Side-chain replacements in a nanobody designed against a DeoR family transcriptional regulator

The target is a DeoR family transcriptional regulator from Bacillaceae, possibly a single domain of the protein.

Target sequence: MILQPQERRGLILEKLKQHGKIDIDDLVTQLHVSGMTIRRDLALLEEEEKIIRTHGGAILKKQIIVETPFRAKEGKHSEQKKRDSSGCHRSFTR

Starting nanobody (VHH), numbered sequentially along the chain: QVQLQESGGGLVQAGGSLRLSCAASGRTFSIESMGWFRQAPGKEREFVAAISRSGGYTNYADSVKGRFTISRDNAKNTVYLQMNSLKPEDTAVYYCAALVDDPKYSGWSYWGQGTQVTVSS

Structure prediction before any mutation:
Amino acid sequence: MILQPQERRGLILEKLKQHGKIDIDDLVTQLHVSGMTIRRDLALLEEEEKIIRTHGGAILKKQIIVETPFRAKEGKHSEQKKRDSSGCHRSFTR
Amino acid sequence: QVQLQESGGGLVQAGGSLRLSCAASGRTFSIESMGWFRQAPGKEREFVAAISRSGGYTNYADSVKGRFTISRDNAKNTVYLQMNSLKPEDTAVYYCAALVDDPKYSGWSYWGQGTQVTVSS
């Protein structure tokens, strides 16, 4: 079965919603595409702020609803990136 | 740059069992997954089972779940397909395949020559 990239990324999100996390090797085996293709898909999903990448997979972006009517792009990129990386990795490994 | 060699095919009665083997050689460090496909006469080649490089993840076609088991021995670069409770519908040429991390190719890039499995009633 050959999936179009958008369909494949949708399926990745469905699996994340069902299981909370995914592993690249599992997706390679399930979706029949290389790890490079999966990493490319995850990069796009992360850019769309739908997931947080981990060491070998991904988890869903925070489920806490944040109401922020204004954004400070430069400050947001530096500080949020550091915090999201640290917090998510620690929470995931436990 | 990966070569795959299947073995273990043959004729078996319905309800019986067979074990297929696939040995990989060449640039095996690039293999991310190995698996089995099959093609019956007049039908398209279909996915049967796959296993990740570590062996920690497997995937099966619905038609073989509970009857077939894929496993691997990384020291020998060999993947096995244990086929139990065989049915005539399982009759096909079985192909070993390897999925590699290669920017030029997508999906299953390397294939064996196939081994015939025939299940008689």
């Amino acid at each position: 079965m050959i999936l179009q990239p958008q369909e494949r990324r949708g399926l990745i999100l469905e699996k994340l919603k069902q299981h909370g996390k995914i592993d690249i090797d599992d997706l390679v085996t399930q979706l029949h595409v290389s790890g490079m293709t999966i990493r490319r898909d995850l990069a796009l999903l992360e850019e769309e702020e739908k997931i947080i990448r981990t060491h070998g997979g991904a988890i869903l972006k925070k489920q806490i609803i944040v109401e922020t009517p204004f954004r400070a792009k430069e400050g947001k990129h530096s500080e949020q990136k550091k915090r999201d990386s640290s917090g998510c990795h620690r929470s995931f490994t436990r | 740059q990966v070569q795959l060699q299947e073995s273990g095919g043959g004729l078996v009665q319905a309800g019986g069992s067979l074990r297929l083997s696939c040995a990989a050689s060449g640039r095996t460090f690039s293999i991310e997954s190995m698996g089995w496909f099959r093609q019956a006469p007049g039908k398209e080649r279909e996915f049967v089972a796959a296993i990740s490089r570590s062996g920690g993840y497997t995937n099966y076609a619905d038609s073989v779940k509970g009857r077939f088991t894929i496993s691997r021995d990384n020291a020998k670069n060999t993947v096995y397909l244990q086929m139990n409770s065989l049915k005539p519908e399982d009759t096909a040429v079985y192909y070993c395949a390897a999925l590699v991390d290669d920017p030029k190719y997508s999906g299953w890039s390397y294939w064996g020559q196939g081994t015939q499995v025939t299940v008689s009633s």

All structures and binding effects described here come from computational prediction, and none has been measured.

The first mutant, I51->S/V100->G, is a poorer predicted binder than the starting design. The replacements strip hydrophobic bulk from CDR2 and CDR3, respectively. Neither nanobody can be placed reliably on the target, so contacts cannot explain the difference. The starting design remains the incumbent, the best design so far.

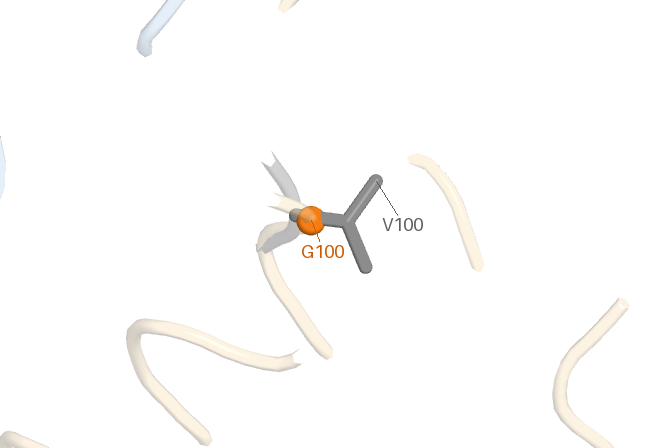
V100->G, with the old binder laid onto the new pose and no target residue near enough to draw; in close-ups, old side chains are gray, new ones orange and target residues blue. In every panel, a dashed line is a polar contact in that particular model; the text goes by what most predictions agree on, which may be fewer bonds.

S52->P in CDR2 gives a predicted loss and is dropped. Proline removes a hydroxyl and a backbone NH and restricts the conformation of the loop. Any of these could matter, but the binding mode is again too uncertain to tell.

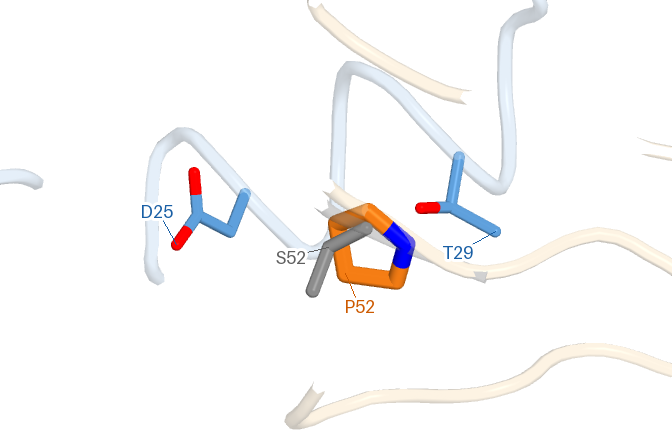
S52->P near target D25 and T29, with the old binder laid onto the new pose.

With W108->Y in CDR3, predicted affinity rises. The nanobody now adopts a well-defined position on the target, with Y108 lying against the target's loop residue H32. Tyrosine keeps an aromatic face to present to the histidine and may fit where the larger indole does not, although no dependable tryptophan complex exists for comparison. This mutant becomes the incumbent.

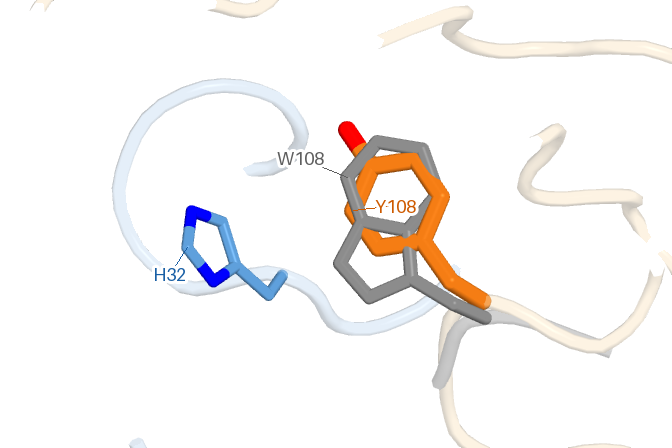
W108->Y beside target H32.

Y108->L brings a large predicted loss. The incumbent's tyrosine rests on target H32, whereas the leucine mutant has no clear binding mode. Since both leucine and tryptophan do worse here, the position seems to need more than hydrophobicity or aromaticity alone, perhaps a flat ring of tyrosine's size or its hydroxyl. Y108 stays.

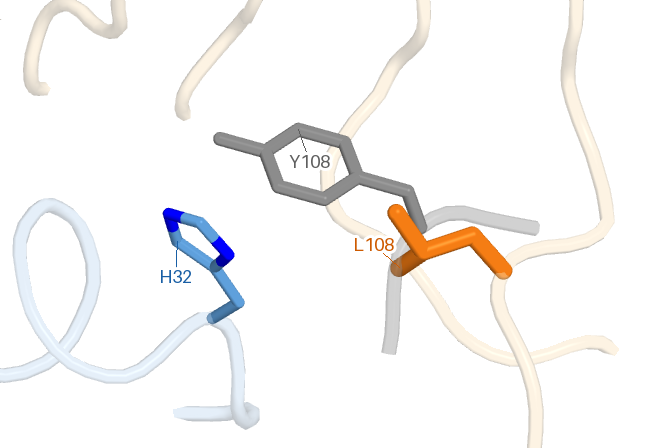
Y108->L near target H32, with the mutant laid onto the earlier design's pose.

Predicted affinity falls for S52->T/P103->G, and the pair is discarded. In the incumbent, S52 only grazes target D25 and T29, while P103 in CDR3 lies against the target's helical M36. The mutant's placement is uncertain. Glycine gives up a nonpolar ring suited to methionine and may loosen CDR3, but its effect cannot be separated from that of the added methyl group at position 52.

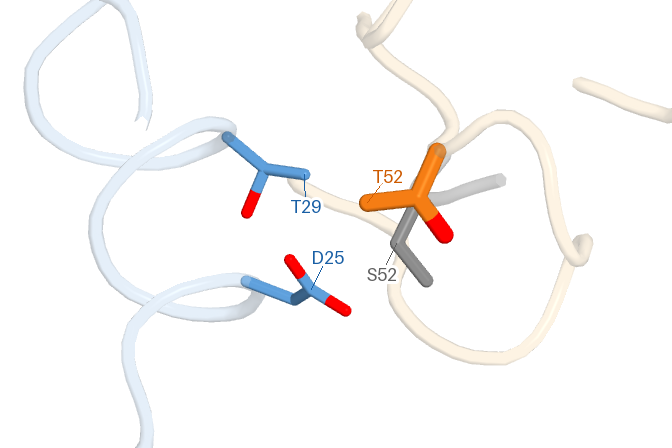
S52->T near target D25 and T29.

Y57->Q/D101->S is a much poorer predicted binder and is not kept. The incumbent's Y57, in CDR2, hydrogen-bonds to target D23 and spreads across D23, D25 and D26, while D101 in CDR3 makes only marginal contact with target S34 and M36. No reliable complex emerges for the mutant. Glutamine can donate hydrogen bonds but lacks the ring's broad surface, making it the likelier cause, though D101 could also help shape its loop.

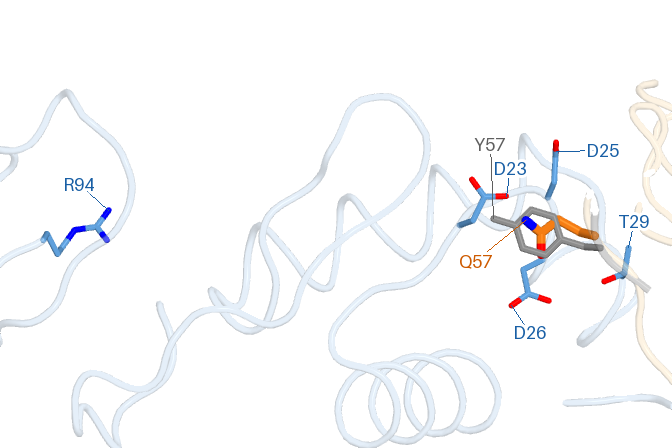
Y57->Q with target D23, D25, D26, T29 and R94.

A large predicted loss also follows N59->D/L99->Y. In the incumbent, N59 of CDR2 hydrogen-bonds to the backbone of target T29 and lies against T29 and Q30, and L99 of CDR3 nestles among target V28, H32, V33 and S34. The mutant lacks a settled position. Aspartate cannot donate a hydrogen bond as the asparagine amide can, and tyrosine may be too large for the leucine's site, so either could be responsible. Neither is carried forward.

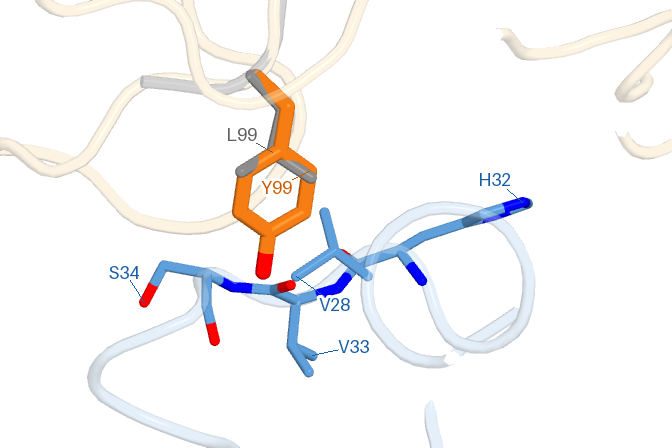
L99->Y among target V28, H32, V33 and S34, with the mutant laid onto the earlier design's pose.

For S33->D in CDR1, predicted affinity falls sharply. The serine sits at the edge of contact with target V28 and T29, and with aspartate the binding mode is no longer defined. A carboxylate beside a valine, and near the acidic target D25, would probably be costly to bury. Even a light contact can evidently be sensitive to replacement, and the incumbent stands.

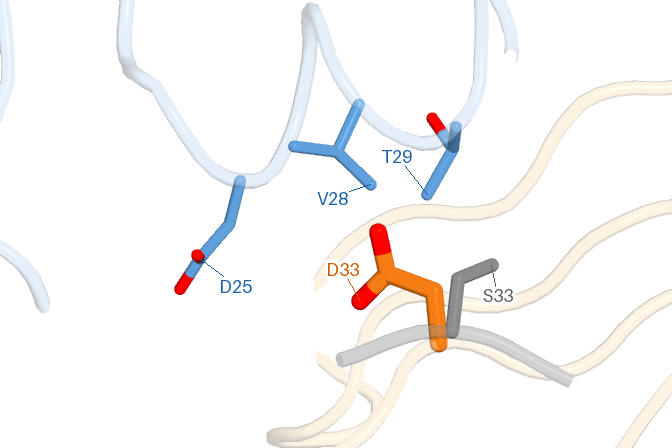
S33->D near target D25, V28 and T29, with the mutant laid onto the earlier design's pose.

S33->A/L99->I yields a large predicted gain. A33 just brushes target V28 and no longer reaches T29, while I99 meets the same V28, H32, V33 and S34 as the leucine did. Elsewhere in CDR3, S106 gains a backbone-to-backbone hydrogen bond with target S34. A small nonpolar residue plausibly suits the neighborhood of V28, consistent with the aspartate result, and isoleucine's branching may seat CDR3 better against the target loop. Their shares are unresolved, and both pass into the new incumbent.

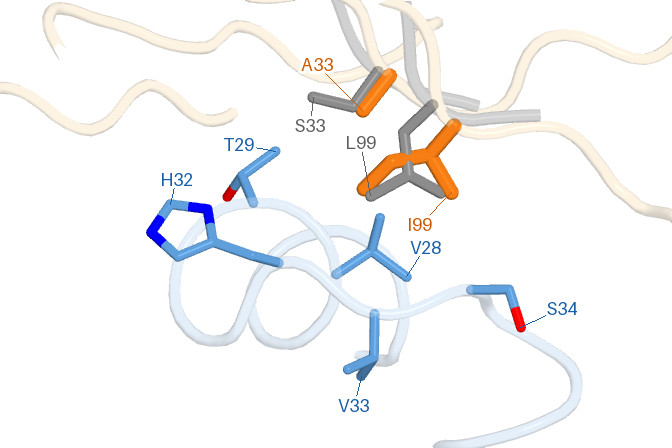
L99->I and S33->A with target V28, T29, H32, V33 and S34.

The mutant S52->N/S106->E shows a large predicted loss despite forming new contacts. N52 lies against target D25 and hydrogen-bonds to D26. E106 forms a salt bridge with target R8 and touches V33, but the backbone bond to S34 is gone. The binder's Y57 moves from target D23 and D25 to Q30, and its T58 loses a backbone hydrogen bond to Q30. This suggests a shifted interface whose new contacts do not repay those surrendered. The incumbent is unchanged.

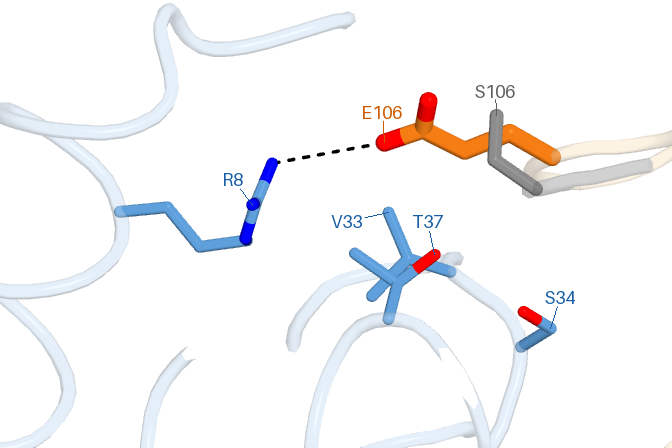
S106->E with target R8, V33, S34 and T37.

S52->P/N59->S lowers predicted affinity greatly and is set aside. P52 rests on target T29, as does S59, but the shorter serine lacks the asparagine's hydrogen bond to the T29 backbone and its contact with Q30. The binder's A50 and the backbone of Y57 also engage T29, while Y57 leaves target D25 and T58 loses its bond to Q30. CDR2 appears to sit differently on the target helix. Proline was already unfavorable alone in the starting design, so the loss cannot be assigned to S59 by itself.

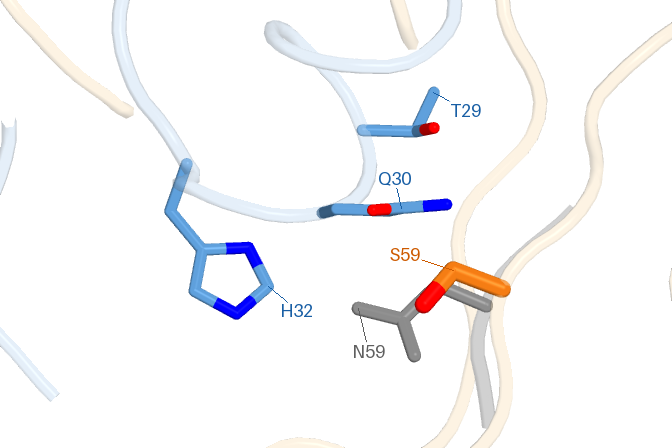
N59->S with target T29, Q30 and H32.

G55->K/S106->E is a better predicted binder. G55 in CDR2 had no persistent target contact, whereas K55 lies along target D23 and D25, forms a salt bridge with D23 and hydrogen-bonds through its backbone to D25. The binder's S52 now contacts D25 more fully and hydrogen-bonds to it. E106 pairs with target R40 and this time keeps the backbone bond to S34. Each new charge thus meets an opposite one, which probably underlies the gain, though neither is tested alone. The contrast with S52->N/S106->E suggests that the glutamate's value depends on the surrounding interface. Both replacements enter the incumbent.

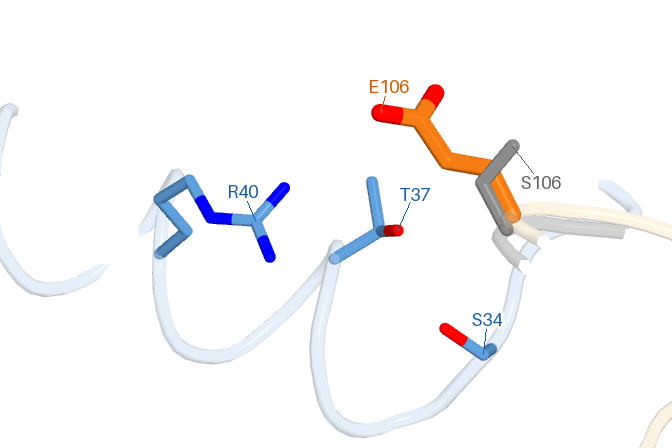
S106->E with target S34, T37 and R40.

S52->N/K104->R leaves predicted affinity essentially unchanged. N52 still lies against target D25, with its hydrogen bond now going to the backbone. The binder's S54 gains a hydrogen bond to D25, and K55 gains a salt bridge there while losing its backbone bond to D25 and its packing against D23. These exchanges appear to balance. Neither lysine nor arginine at CDR3 position 104 engages the target consistently, and the incumbent is retained.

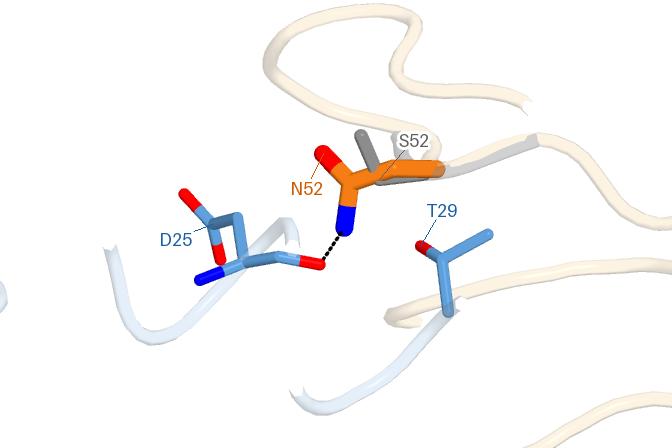
S52->N with target D25 and T29.

Neither a predicted gain nor a loss is evident for S54->R/K104->R, which is not adopted. Like the serine before it, R54 in CDR2 only skims target D25, and R104 again finds no lasting partner. Positive charge near the acidic patch seems to offer little unless the side chain is placed to pair with it.

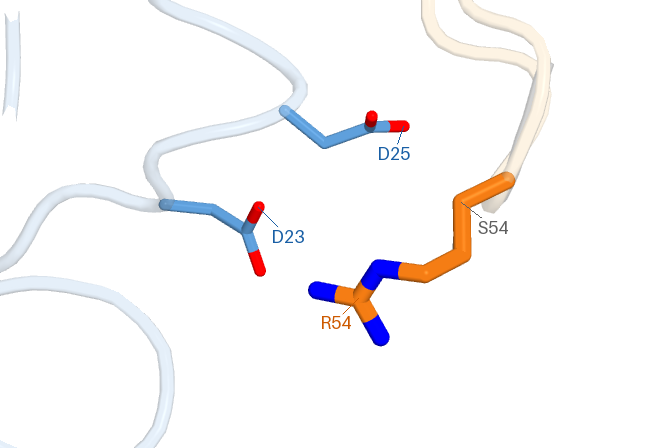
S54->R near target D23 and D25.

With G56->A/Y105->R, predicted affinity falls. G56 in CDR2 lightly touched target D25, and Y105 in CDR3 lightly touched target S34; neither successor holds a regular contact. The binder's S52 disengages from D25 and K55 stops packing against D23, although Y57 gains a hydrogen bond to D23 and E106 adds contacts with V33 and the S34 backbone. Glycine may allow a CDR2 turn that alanine disfavors, but a contribution from R105 cannot be excluded. Both are rejected.

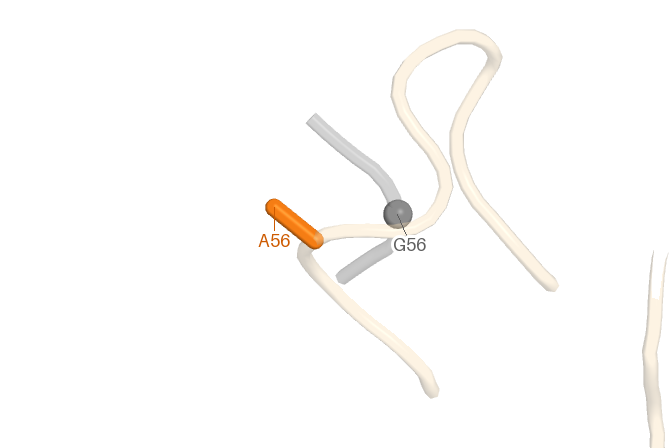
G56->A, with no target residue close enough to be drawn.

F29->S/S52->N is about level with the incumbent in predicted affinity and does not displace it. Position 29 in CDR1 makes no sustained target contact as either residue. N52 again hydrogen-bonds to the backbone of target D25, S54 and K55 gain side-specific ties to D25 (a hydrogen bond and a salt bridge, respectively), and K55 loses its backbone bond. The recurrence suggests that asparagine is tolerated at position 52 in this background.

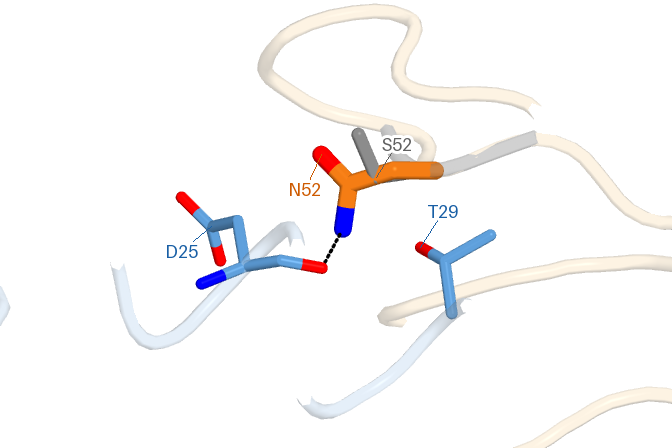
S52->N beside target D25 and T29.

S52->T/Y57->S produces a predicted loss. T52 preserves the hydrogen bond and packing with target D25 and also reaches V28. S57 touches D25 and hydrogen-bonds to D26, but cannot span D23, D25 and D26 as tyrosine does. The binder's E32 gains contact with target S34 and its S54 bonds to D25, while K55 loses packing against D23 and I99 against V28. The missing ring is a plausible cause, in line with the Y57->Q mutant, but threonine at 52 has likewise appeared only in poorer predicted binders. The incumbent stays.

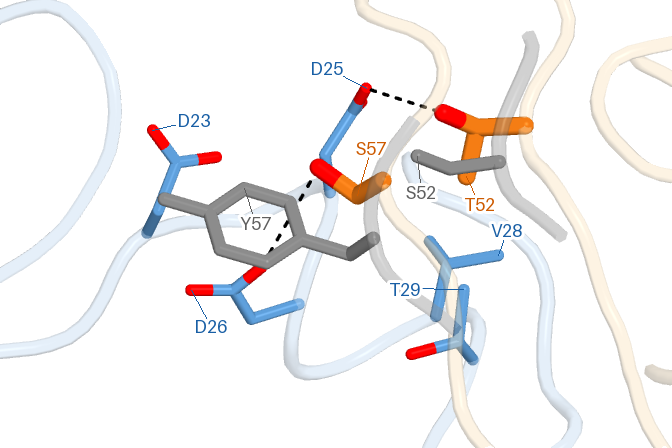
Y57->S and S52->T with target D23, D25, D26, V28 and T29.

The best design overall is S33->A/G55->K/L99->I/S106->E/W108->Y, a far better predicted binder than the starting nanobody, with a confidently modelled interface.

Final sequence: QVQLQESGGGLVQAGGSLRLSCAASGRTFSIEAMGWFRQAPGKEREFVAAISRSKGYTNYADSVKGRFTISRDNAKNTVYLQMNSLKPEDTAVYYCAAIVDDPKYEGYSYWGQGTQVTVSS

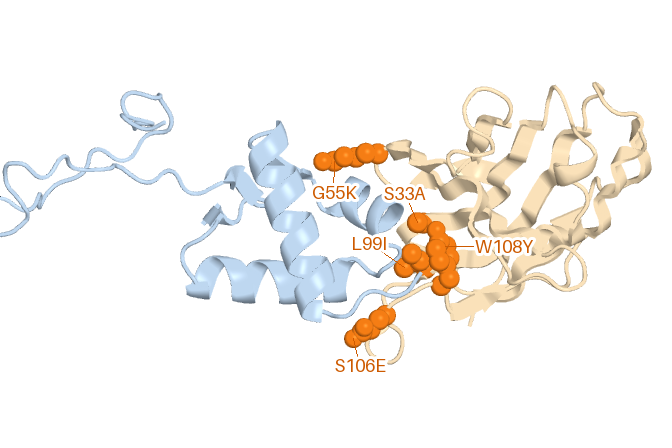
The final complex, with the target pale blue, the binder pale orange and side chains that differ from the start shown as orange spheres.

At the target's acidic D23, D25 and D26, the predictions favor lysine at binder position 55, a broad tyrosine ring at 57 and a small hydrogen-bonding residue at 52, either serine or, alongside K55, asparagine. Further along the target helix, N59 bonds to the T29 backbone and the backbone of T58 to Q30. Around target V28 and the H32 to S34 loop, they favor alanine at 33, a branched aliphatic isoleucine at 99 and tyrosine at 108, which shares H32 with framework F47. Binder E32 bonds to the backbone of target G35, P103 covers M36, and E106 pairs with R40 while keeping its backbone bond to S34.

Judged by single replacements, the predictions disfavor aspartate at 33, leucine or tryptophan at 108 and proline at 52. Evidence from paired replacements argues more tentatively against removing Y57, N59, P103 or G56, or enlarging position 99 to tyrosine. Added charge is favored where it finds a partner and leaves the existing contacts in place.